Side-chain edits in a nanobody designed against RfaH

A phenylalanine on a target loop, contacted by four side chains of the starting nanobody, marked the largely hydrophobic site examined here. The target was the transcription antitermination protein RfaH from Alphaproteobacteria. All structures and effects on binding came from computation, and none from experiment.

Target sequence: MKRWYVVHTHANGEQKARHHLERQGFSVYLPLYSRRISHARKVSWRPRPLFPRYLFVSLDLDAEPWRKIMSTIGVLYMICHQESPAPVPDGIVEEIRDAENATGQVSPGKRMKLSSGDTVQITAGAMVDRIGLFEGRTDDERVIVLLELMGRRVRTTVPVDTIEVFG

Starting nanobody: EVQLVESGGGVVQPGGSLRLSCAASGFTVRDYFMSWVRQAPGKGPEWVSSIFPPIDLTLYADSVKGRFTISRDNSKNTLYLQMNSLRPEDTALYYCARDEVLLAPGLADVSSQGTLVTVSS

Backbone model:
């Protein structure tokens, strides 16, 4: 039976470990989130590991040569209990995947607790970096943000995964 | 010394509410992955909810979605679990844990002793 297990990687070695594990035929999940980076007044959003130095591997321990993971480039070890890999609690990896946005990165978007009047920042699209007030949701995926542009107040509907709480 | 101390357990009627608290000392709660775990009599540990830095992602077991809310107060270095619409099957020993990376319940590097929640008419 396949279950999720945790692999501890070298510092900054998460992508390398994923690459080499996948080349051996293992099913790997490395969850990422978007981090805002501002450089020379230019804003970009860069993916970062949600769990630095860790990734997940889906394995059937009875059917797969999982011990080869220990010698894979980029891997320090698997998280174990008494010499056997310790499984991740059922449902948790699936919940992380369900929190991924349209670009495949984890976002608190639709699970984010927002109240009318909360200050938010837009993270993508034509209004990127604008700061506004959360006014409400139109549905599970869309929100209304009140922006001030050129002295005017503008109500803008944007995807919930393109805003984050400012402040 | 790293320590987690929970409180807020008790007896409530079905449909009632409780709020559990978990005070941390020796570390800063917002820097770590924090979880609530429960263990019903005669059963193994069951993951309930987690909150993850840096984006404060909150995750819930299917059995508690829509009824339970995890949160933290960084000024008090305290983790909370708000439990609403309680059911008899929610009866368990509840404890908080500092997880390095979503380890199996009982493998967290720091956990509290637990507070009993009993849901009974």
């Amino acid at each position: 039976m396949k279950r999720w297990y945790v692999v501890h990687t070298h510092a900054n070695g998460e992508q390398k470990a994923r690459h080499h594990l996948e080349r051996q035929g293992f099913s790997v999940y490395l969850p990422l989130y978007s981090r805002r980076i501002s450089h020379a007044r230019k804003v970009s959003w860069r993916p970062r590991p949600l769990f630095p130095r860790y990734l997940f591997v889906s394995l059937d321990l009875d059917a797969e040569p999982w011990r080869k993971i220990m010698s894979t480039i980029g891997v320090l070890y698997m998280i174990c209990h008494q010499e056997s890999p310790a499984p991740v609690p059922d449902g948790i990896v699936e919940e992380i995947r369900d929190a991924e946005n349209a670009t495949g990165q984890v976002s608190p978007g639709k699970r984010m607790k927002l109240s009318s009047g909360d200050t938010v920042q837009i993270t993508a699209g034509a209004m990127v970096d604008r700061i506004g007030l959360f006014e409400g949701r139109t549905d599970d995926e869309r929100v209304i943000v009140l922006l001030e542009l050129m002295g005017r107040r503008v109500r803008t509907t944007v995807p919930v995964d393109t805003i984050e709480v400012f402040g | 010394e790293v320590q987690l101390v929970e409180s807020g357990g008790g007896v409530v009627q079905p449909g009632g509410s409780l709020r559990l608290s978990c005070a941390a000392s020796g570390f800063t709660v917002r820097d770590y992955f924090m979880s609530w775990v429960r263990q019903a009599p005669g059963k193994g540990p069951e993951w309930v909810s987690s909150i993850f830095p840096p984006i404060d992602l909150t995750l819930y077991a299917d059995s508690v979605k829509g009824r339970f809310t995890i949160s933290r107060d960084n000024s008090k270095n305290t983790l909370y679990l708000q439990m609403n619409s309680l059911r008899p099957e929610d009866t368990a020993l509840y404890y908080c844990a500092r997880d390095e990376v979503l380890l199996a319940p009982g493998l967290a590097d720091v956990s509290s002793q637990g507070t009993l929640v009993t849901v009974s008419s």

Residues were numbered sequentially along each chain, without an antibody scheme. In the starting model, that phenylalanine, target Phe51, met binder Phe33, Phe52, Val101 and Leu102. The binder's third complementarity-determining region (CDR3) also reached target Tyr54, Ile79 and Pro89, while CDR2 lay against target Tyr33. Binder Lys65 formed a salt bridge with target Glu95.

(1) Changing binder glutamate 100 to glycine and leucine 102 to valine reduced predicted binding relative to the starting design. In CDR3, Glu100 had hydrogen-bonded to target Tyr54, and Leu102 had rested against target Phe51 and Ile92. The variant could not be placed reliably. Shortening both side chains probably removed packing, but their effects could not be separated.

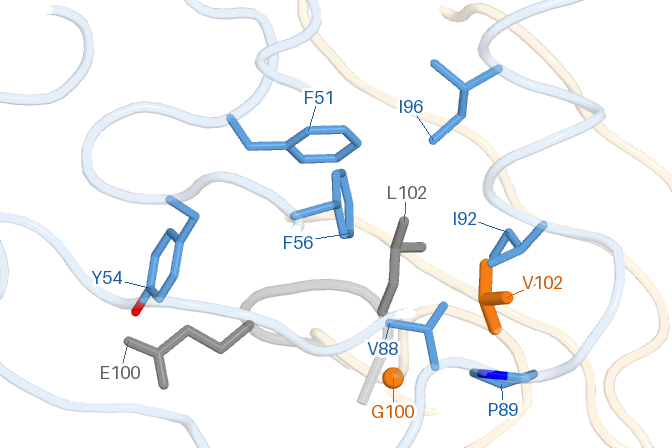
Leucine 102 to valine and glutamate 100 to glycine, overlaid on the earlier pose near target Phe51, Tyr54 and Ile92, with old side chains gray, new ones orange and target residues blue. These views use one predicted model apiece and draw its polar contacts as dashes; the discussion ignores those that don't recur across predictions.

(2) Proline 105 to glycine scored below the starting design. The binder's proline had lain against target Pro89, and no dependable pose emerged without it. Glycine offers no ring to pack and leaves the backbone freer, either of which may have unsettled CDR3.

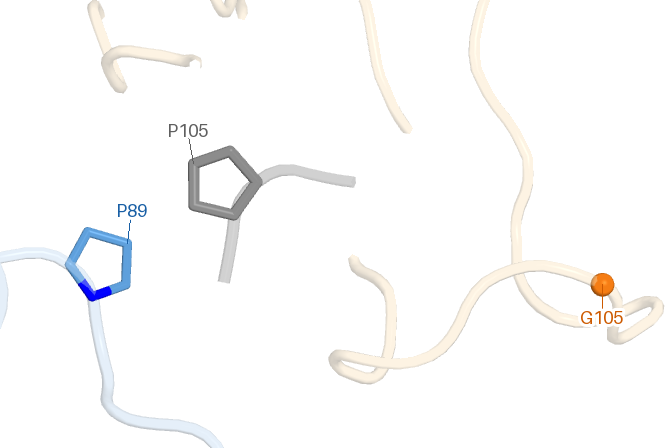
Proline 105 to glycine, overlaid on the earlier pose beside target Pro89.

(3) Valine 29 to isoleucine, together with leucine 103 to histidine, gave a predicted loss. Binder Val29, in CDR1, had made no lasting target contact, whereas Leu103 had touched target Ile79. A polar imidazole may have been a poor partner for that aliphatic side chain, but the variant's placement was uncertain and it isolated neither edit.

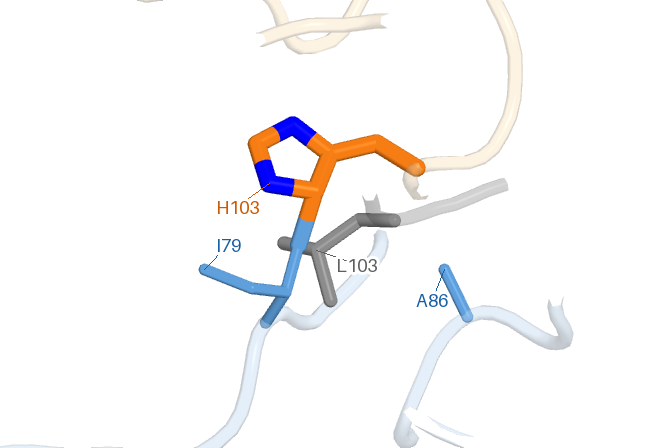
Leucine 103 to histidine, with target Ile79 and Ala86.

(4) The variant carrying leucine 107 to aspartate was expected to be a much weaker binder. Leu107, late in CDR3, had only grazed target His81 and Ala86, yet its replacement left no reliable pose. Such light contacts did not explain the size of the loss, though the new charge may have disturbed the loop.

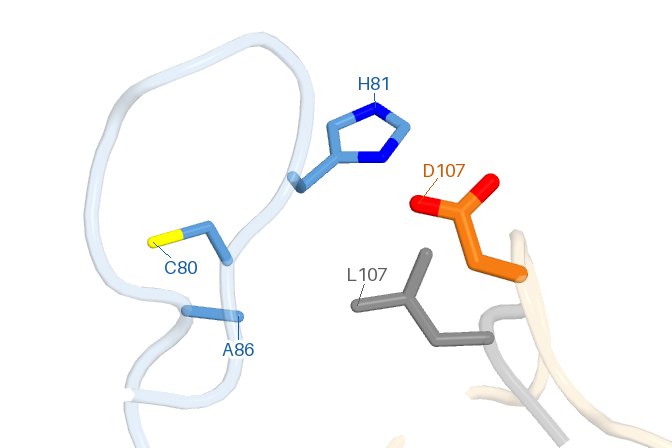
Leucine 107 to aspartate, overlaid on the earlier pose near target Cys80, His81 and Ala86.

(5) Proline 105 to glycine, now paired with glycine 106 to tyrosine, improved predicted binding, and this variant became the incumbent. Position 105 gave up its contact with target Pro89, while the new tyrosine brushed target Ala86, Pro87 and Pro89. Binder Trp47 and Leu59 lost contact with target Pro89 and Ile96, respectively. Because Gly105 alone had been unfavorable, the gain appeared to depend on the tyrosine, perhaps because aromatic rings pair well with prolines.

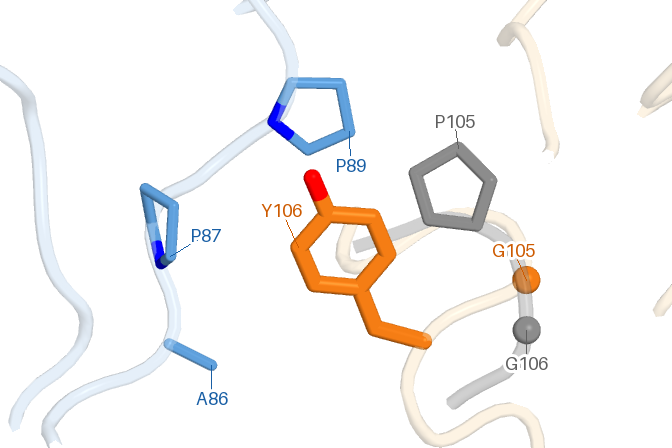
Glycine 106 to tyrosine and proline 105 to glycine, with target Ala86, Pro87 and Pro89.

(6) Tyrosine 106 to aspartate scored below the new incumbent. The aspartate left the proline-bearing stretch and hydrogen-bonded to target His81. Elsewhere, binder Ile55 gained contact with target Leu50, and binder Leu107 parted from target Ile79. The new polar bond apparently did not make up for the ring.

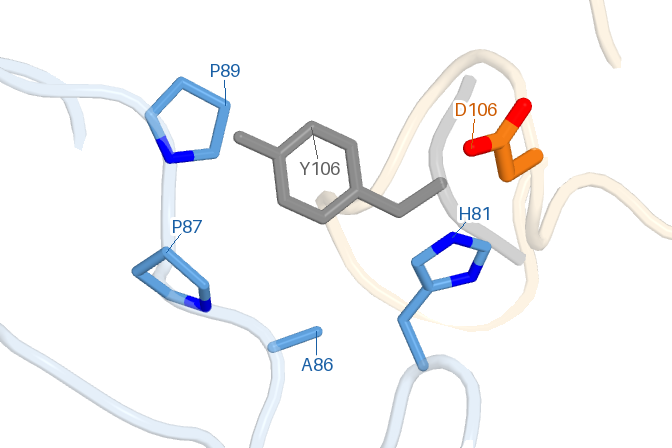
Tyrosine 106 to aspartate, with target His81, Ala86, Pro87 and Pro89.

(7) Valine 29 to isoleucine, on its own, produced a predicted gain and was carried forward. Neither side chain held a steady target contact, so the effect was presumably indirect, perhaps through packing beneath CDR1. Binder Leu59 regained target Ile96, while binder Leu107 lost target Ile79. The result pointed to His103 as the liability in variant 3, although the backgrounds differed.

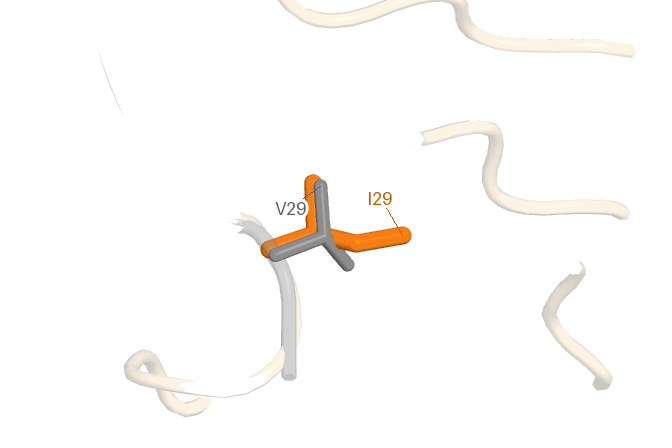
Valine 29 to isoleucine, with no target residue near enough to be drawn.

(8) With leucine 59 to tyrosine and tyrosine 106 to tryptophan, predicted binding was greatly reduced. Tyr59 kept the leucine's partners, target Glu95 and Ile96, but Trp106 lay against target His81 instead of Pro89. Binder Leu103 and Leu107 picked up target Val88 and Ile79, respectively. As in variant 6, a move of residue 106 toward His81 accompanied a loss, although added bulk at 59 could also have been responsible.

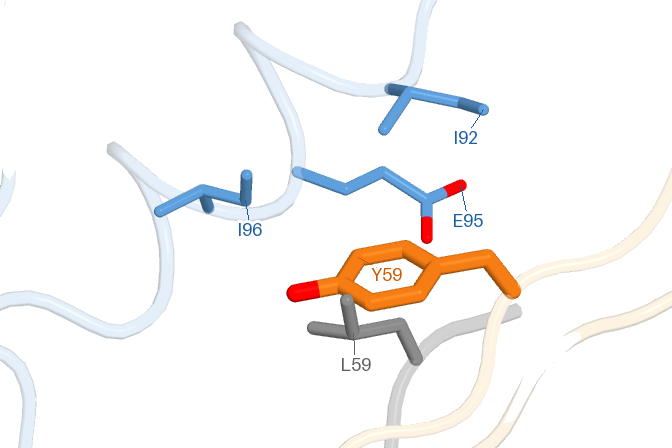
Leucine 59 to tyrosine, with target Ile92, Glu95 and Ile96.

(9) Isoleucine 55 to threonine and alanine 104 to proline together brought a large predicted loss. In CDR2, the smaller, more polar threonine retained target Tyr33 and Pro108 but not Val106. Pro104 pressed on target Pro89 and Ile92, where alanine had only skimmed the surface. The pose shifted, breaking the hydrogen bond from binder Glu100 to target Tyr54 and separating binder Val101 from target Phe56. Either edit could have spoiled the fit.

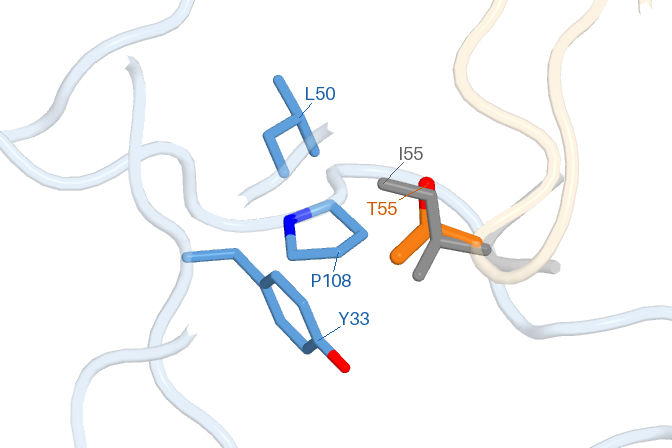
Isoleucine 55 to threonine near target Tyr33, Leu50 and Pro108, with the earlier binder overlaid on the new pose.

(10) Isoleucine 55 to arginine, combined with leucine 57 to tyrosine, scored far below the incumbent. Ile55 had nestled among target Tyr33, Val106 and Pro108, with Leu57 also on Val106. The variant had no trustworthy pose. A long charged chain and a broad ring plausibly fitted this nonpolar patch less well than the aliphatic pair.

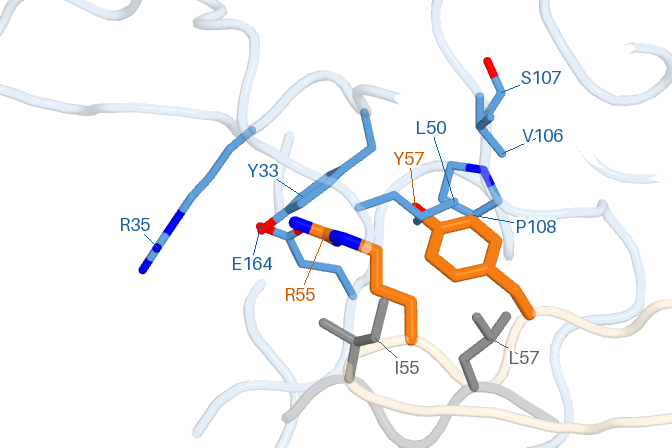
Isoleucine 55 to arginine and leucine 57 to tyrosine, with target Tyr33, Arg35, Val106 and Pro108.

(11) Proline 54 to tyrosine plus valine 101 to phenylalanine was expected to make a far weaker binder. Val101 had fitted against target Val6, Tyr54 and Phe56; the phenylalanine kept only Tyr54 and reached Ile79. Binder residue 54 exchanged a faint touch on target Tyr33 for a main-chain hydrogen bond with target Met112. In the shifted pose, binder Arg30 and Asp56 found new partners, but Leu102 lost target Ile92. The larger rings may have pushed the nanobody out of position.

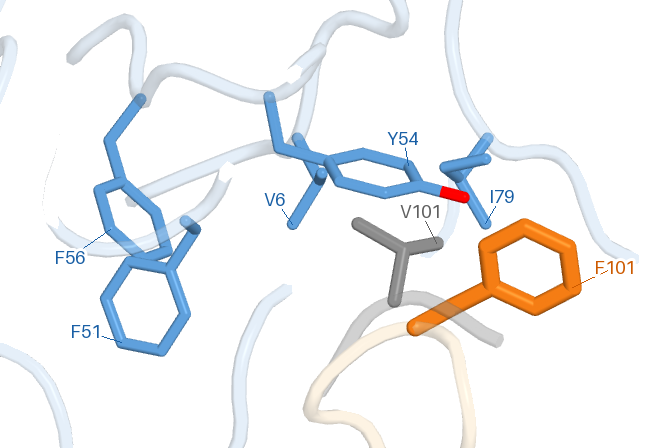
Valine 101 to phenylalanine, with target Val6, Phe51, Tyr54, Phe56 and Ile79.

(12) The variant with phenylalanine 33 to arginine and glutamate 100 to isoleucine scored above the incumbent and replaced it. Binder Arg33 still lay against target Phe51, where a cation–π interaction was conceivable. Ile100 only grazed target Tyr54, so the former hydrogen bond was dispensable in this setting. Binder Ile55 also gained target Leu50. Removing a carboxylate from a hydrophobic site may have helped, but neither edit could be credited alone.

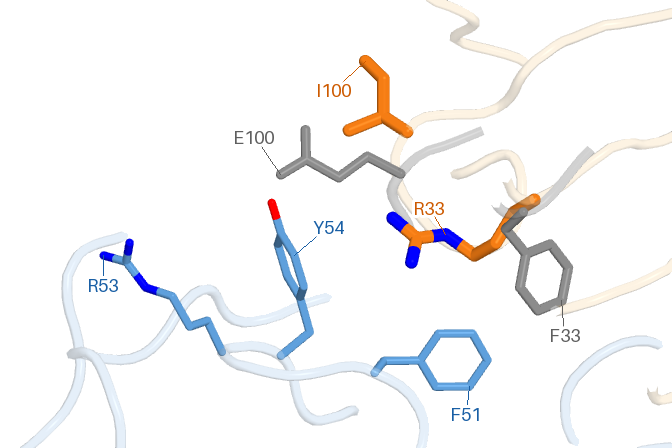
Glutamate 100 to isoleucine and phenylalanine 33 to arginine, with target Phe51, Arg53 and Tyr54.

(13) Isoleucine 55 to tyrosine and alanine 104 to leucine sharply reduced predicted binding. Ile55 had contacted target Tyr33, Leu50, Val106 and Pro108, and Ala104 had sat against target Ala86. Both replacements were larger, which suggested crowding, though no reliable pose was available to show it.

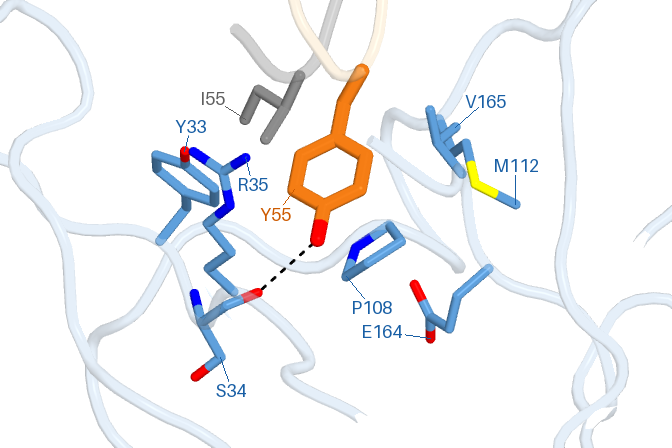
Isoleucine 55 to tyrosine, with target Tyr33, Arg35, Pro108 and Met112.

(14) Glycine 105 to proline and tyrosine 106 to glycine, which restored both starting residues, gave a large predicted loss. In the incumbent, Gly105 had formed a main-chain hydrogen bond with target Pro87, and Tyr106 had rested on target Pro89. Both contacts vanished, consistent with proline lacking an amide hydrogen and glycine a side chain. Binder Trp47, Ile55 and Ala104 also lost packing, and new contacts from binder Arg33, Phe52 and Leu57 evidently did not compensate.

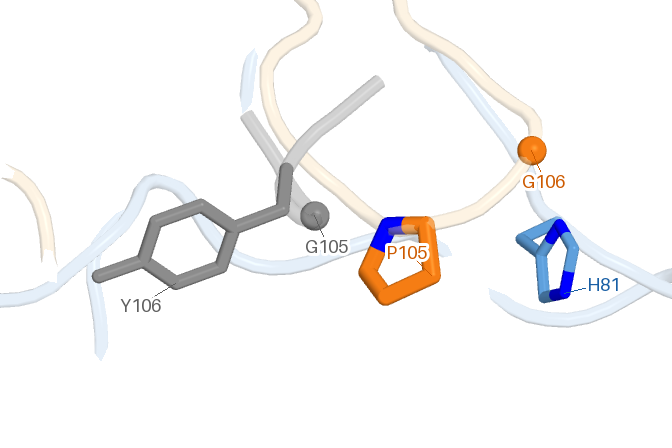
Glycine 105 to proline and tyrosine 106 to glycine near target His81, with the earlier binder overlaid on the new pose.

(15) Alanine 104 to glutamine scored far below the incumbent. Glutamine still touched target Ala86, and binder Tyr106 gained target His81. However, binder Trp47 came away from target Gly91 and Glu95, and binder Leu103 from target Pro89. Together with the proline and leucine variants, this single edit suggested that position 104 had little room for more than a methyl group.

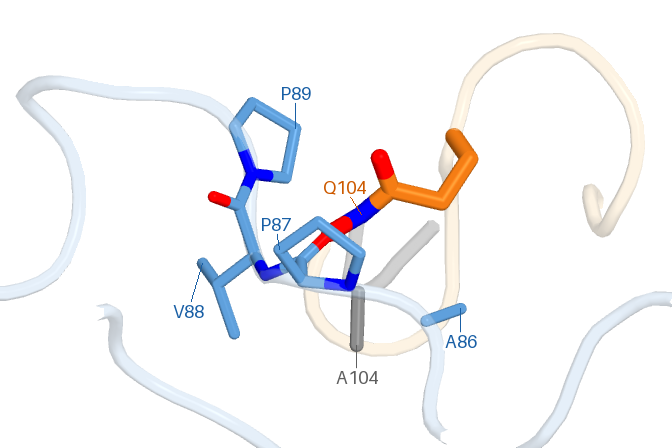
Alanine 104 to glutamine near target Ala86, Pro87, Val88 and Pro89, with the earlier binder overlaid on the new pose.

Variant 12 was the best design overall. It scored far above the start, and its interface was predicted with confidence. It carried valine 29 to isoleucine, phenylalanine 33 to arginine, glutamate 100 to isoleucine, proline 105 to glycine and glycine 106 to tyrosine.

Final nanobody: EVQLVESGGGVVQPGGSLRLSCAASGFTIRDYRMSWVRQAPGKGPEWVSSIFPPIDLTLYADSVKGRFTISRDNSKNTLYLQMNSLRPEDTALYYCARDIVLLAGYLADVSSQGTLVTVSS

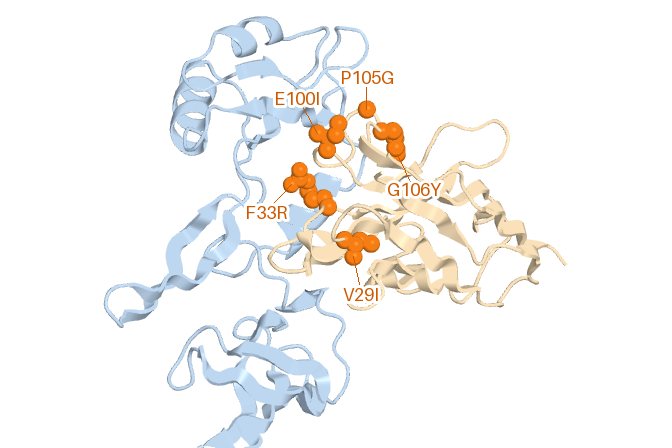
The final complex, with the target pale blue, the binder pale orange and side chains that differ from the start as orange spheres.

The predictions favored a binder that met this site with aliphatic side chains of moderate size: Val101 against target Val6, Tyr54 and Phe56; Leu102 among target Phe51, Phe56, Val88, Ile92 and Ile96; and Ile55 and Leu57 around target Val106. Binder Trp47, Leu59 and Lys65 lined the target helix bearing Glu95. Along the target loop from His81 to Pro89, the preferred pattern was leucines at 103 and 107, a small residue at 104, glycine at 105 for a backbone hydrogen bond, and tyrosine at 106. Binder Arg33 and Ile100 were favored as a pair, and Ile29 apparently as indirect support. The models disfavored aspartate at 106 or 107 and added bulk at 104. On the weaker evidence of paired edits, they also argued against polar or larger residues at 55 and aromatic rings at 54, 57, 59 or 101.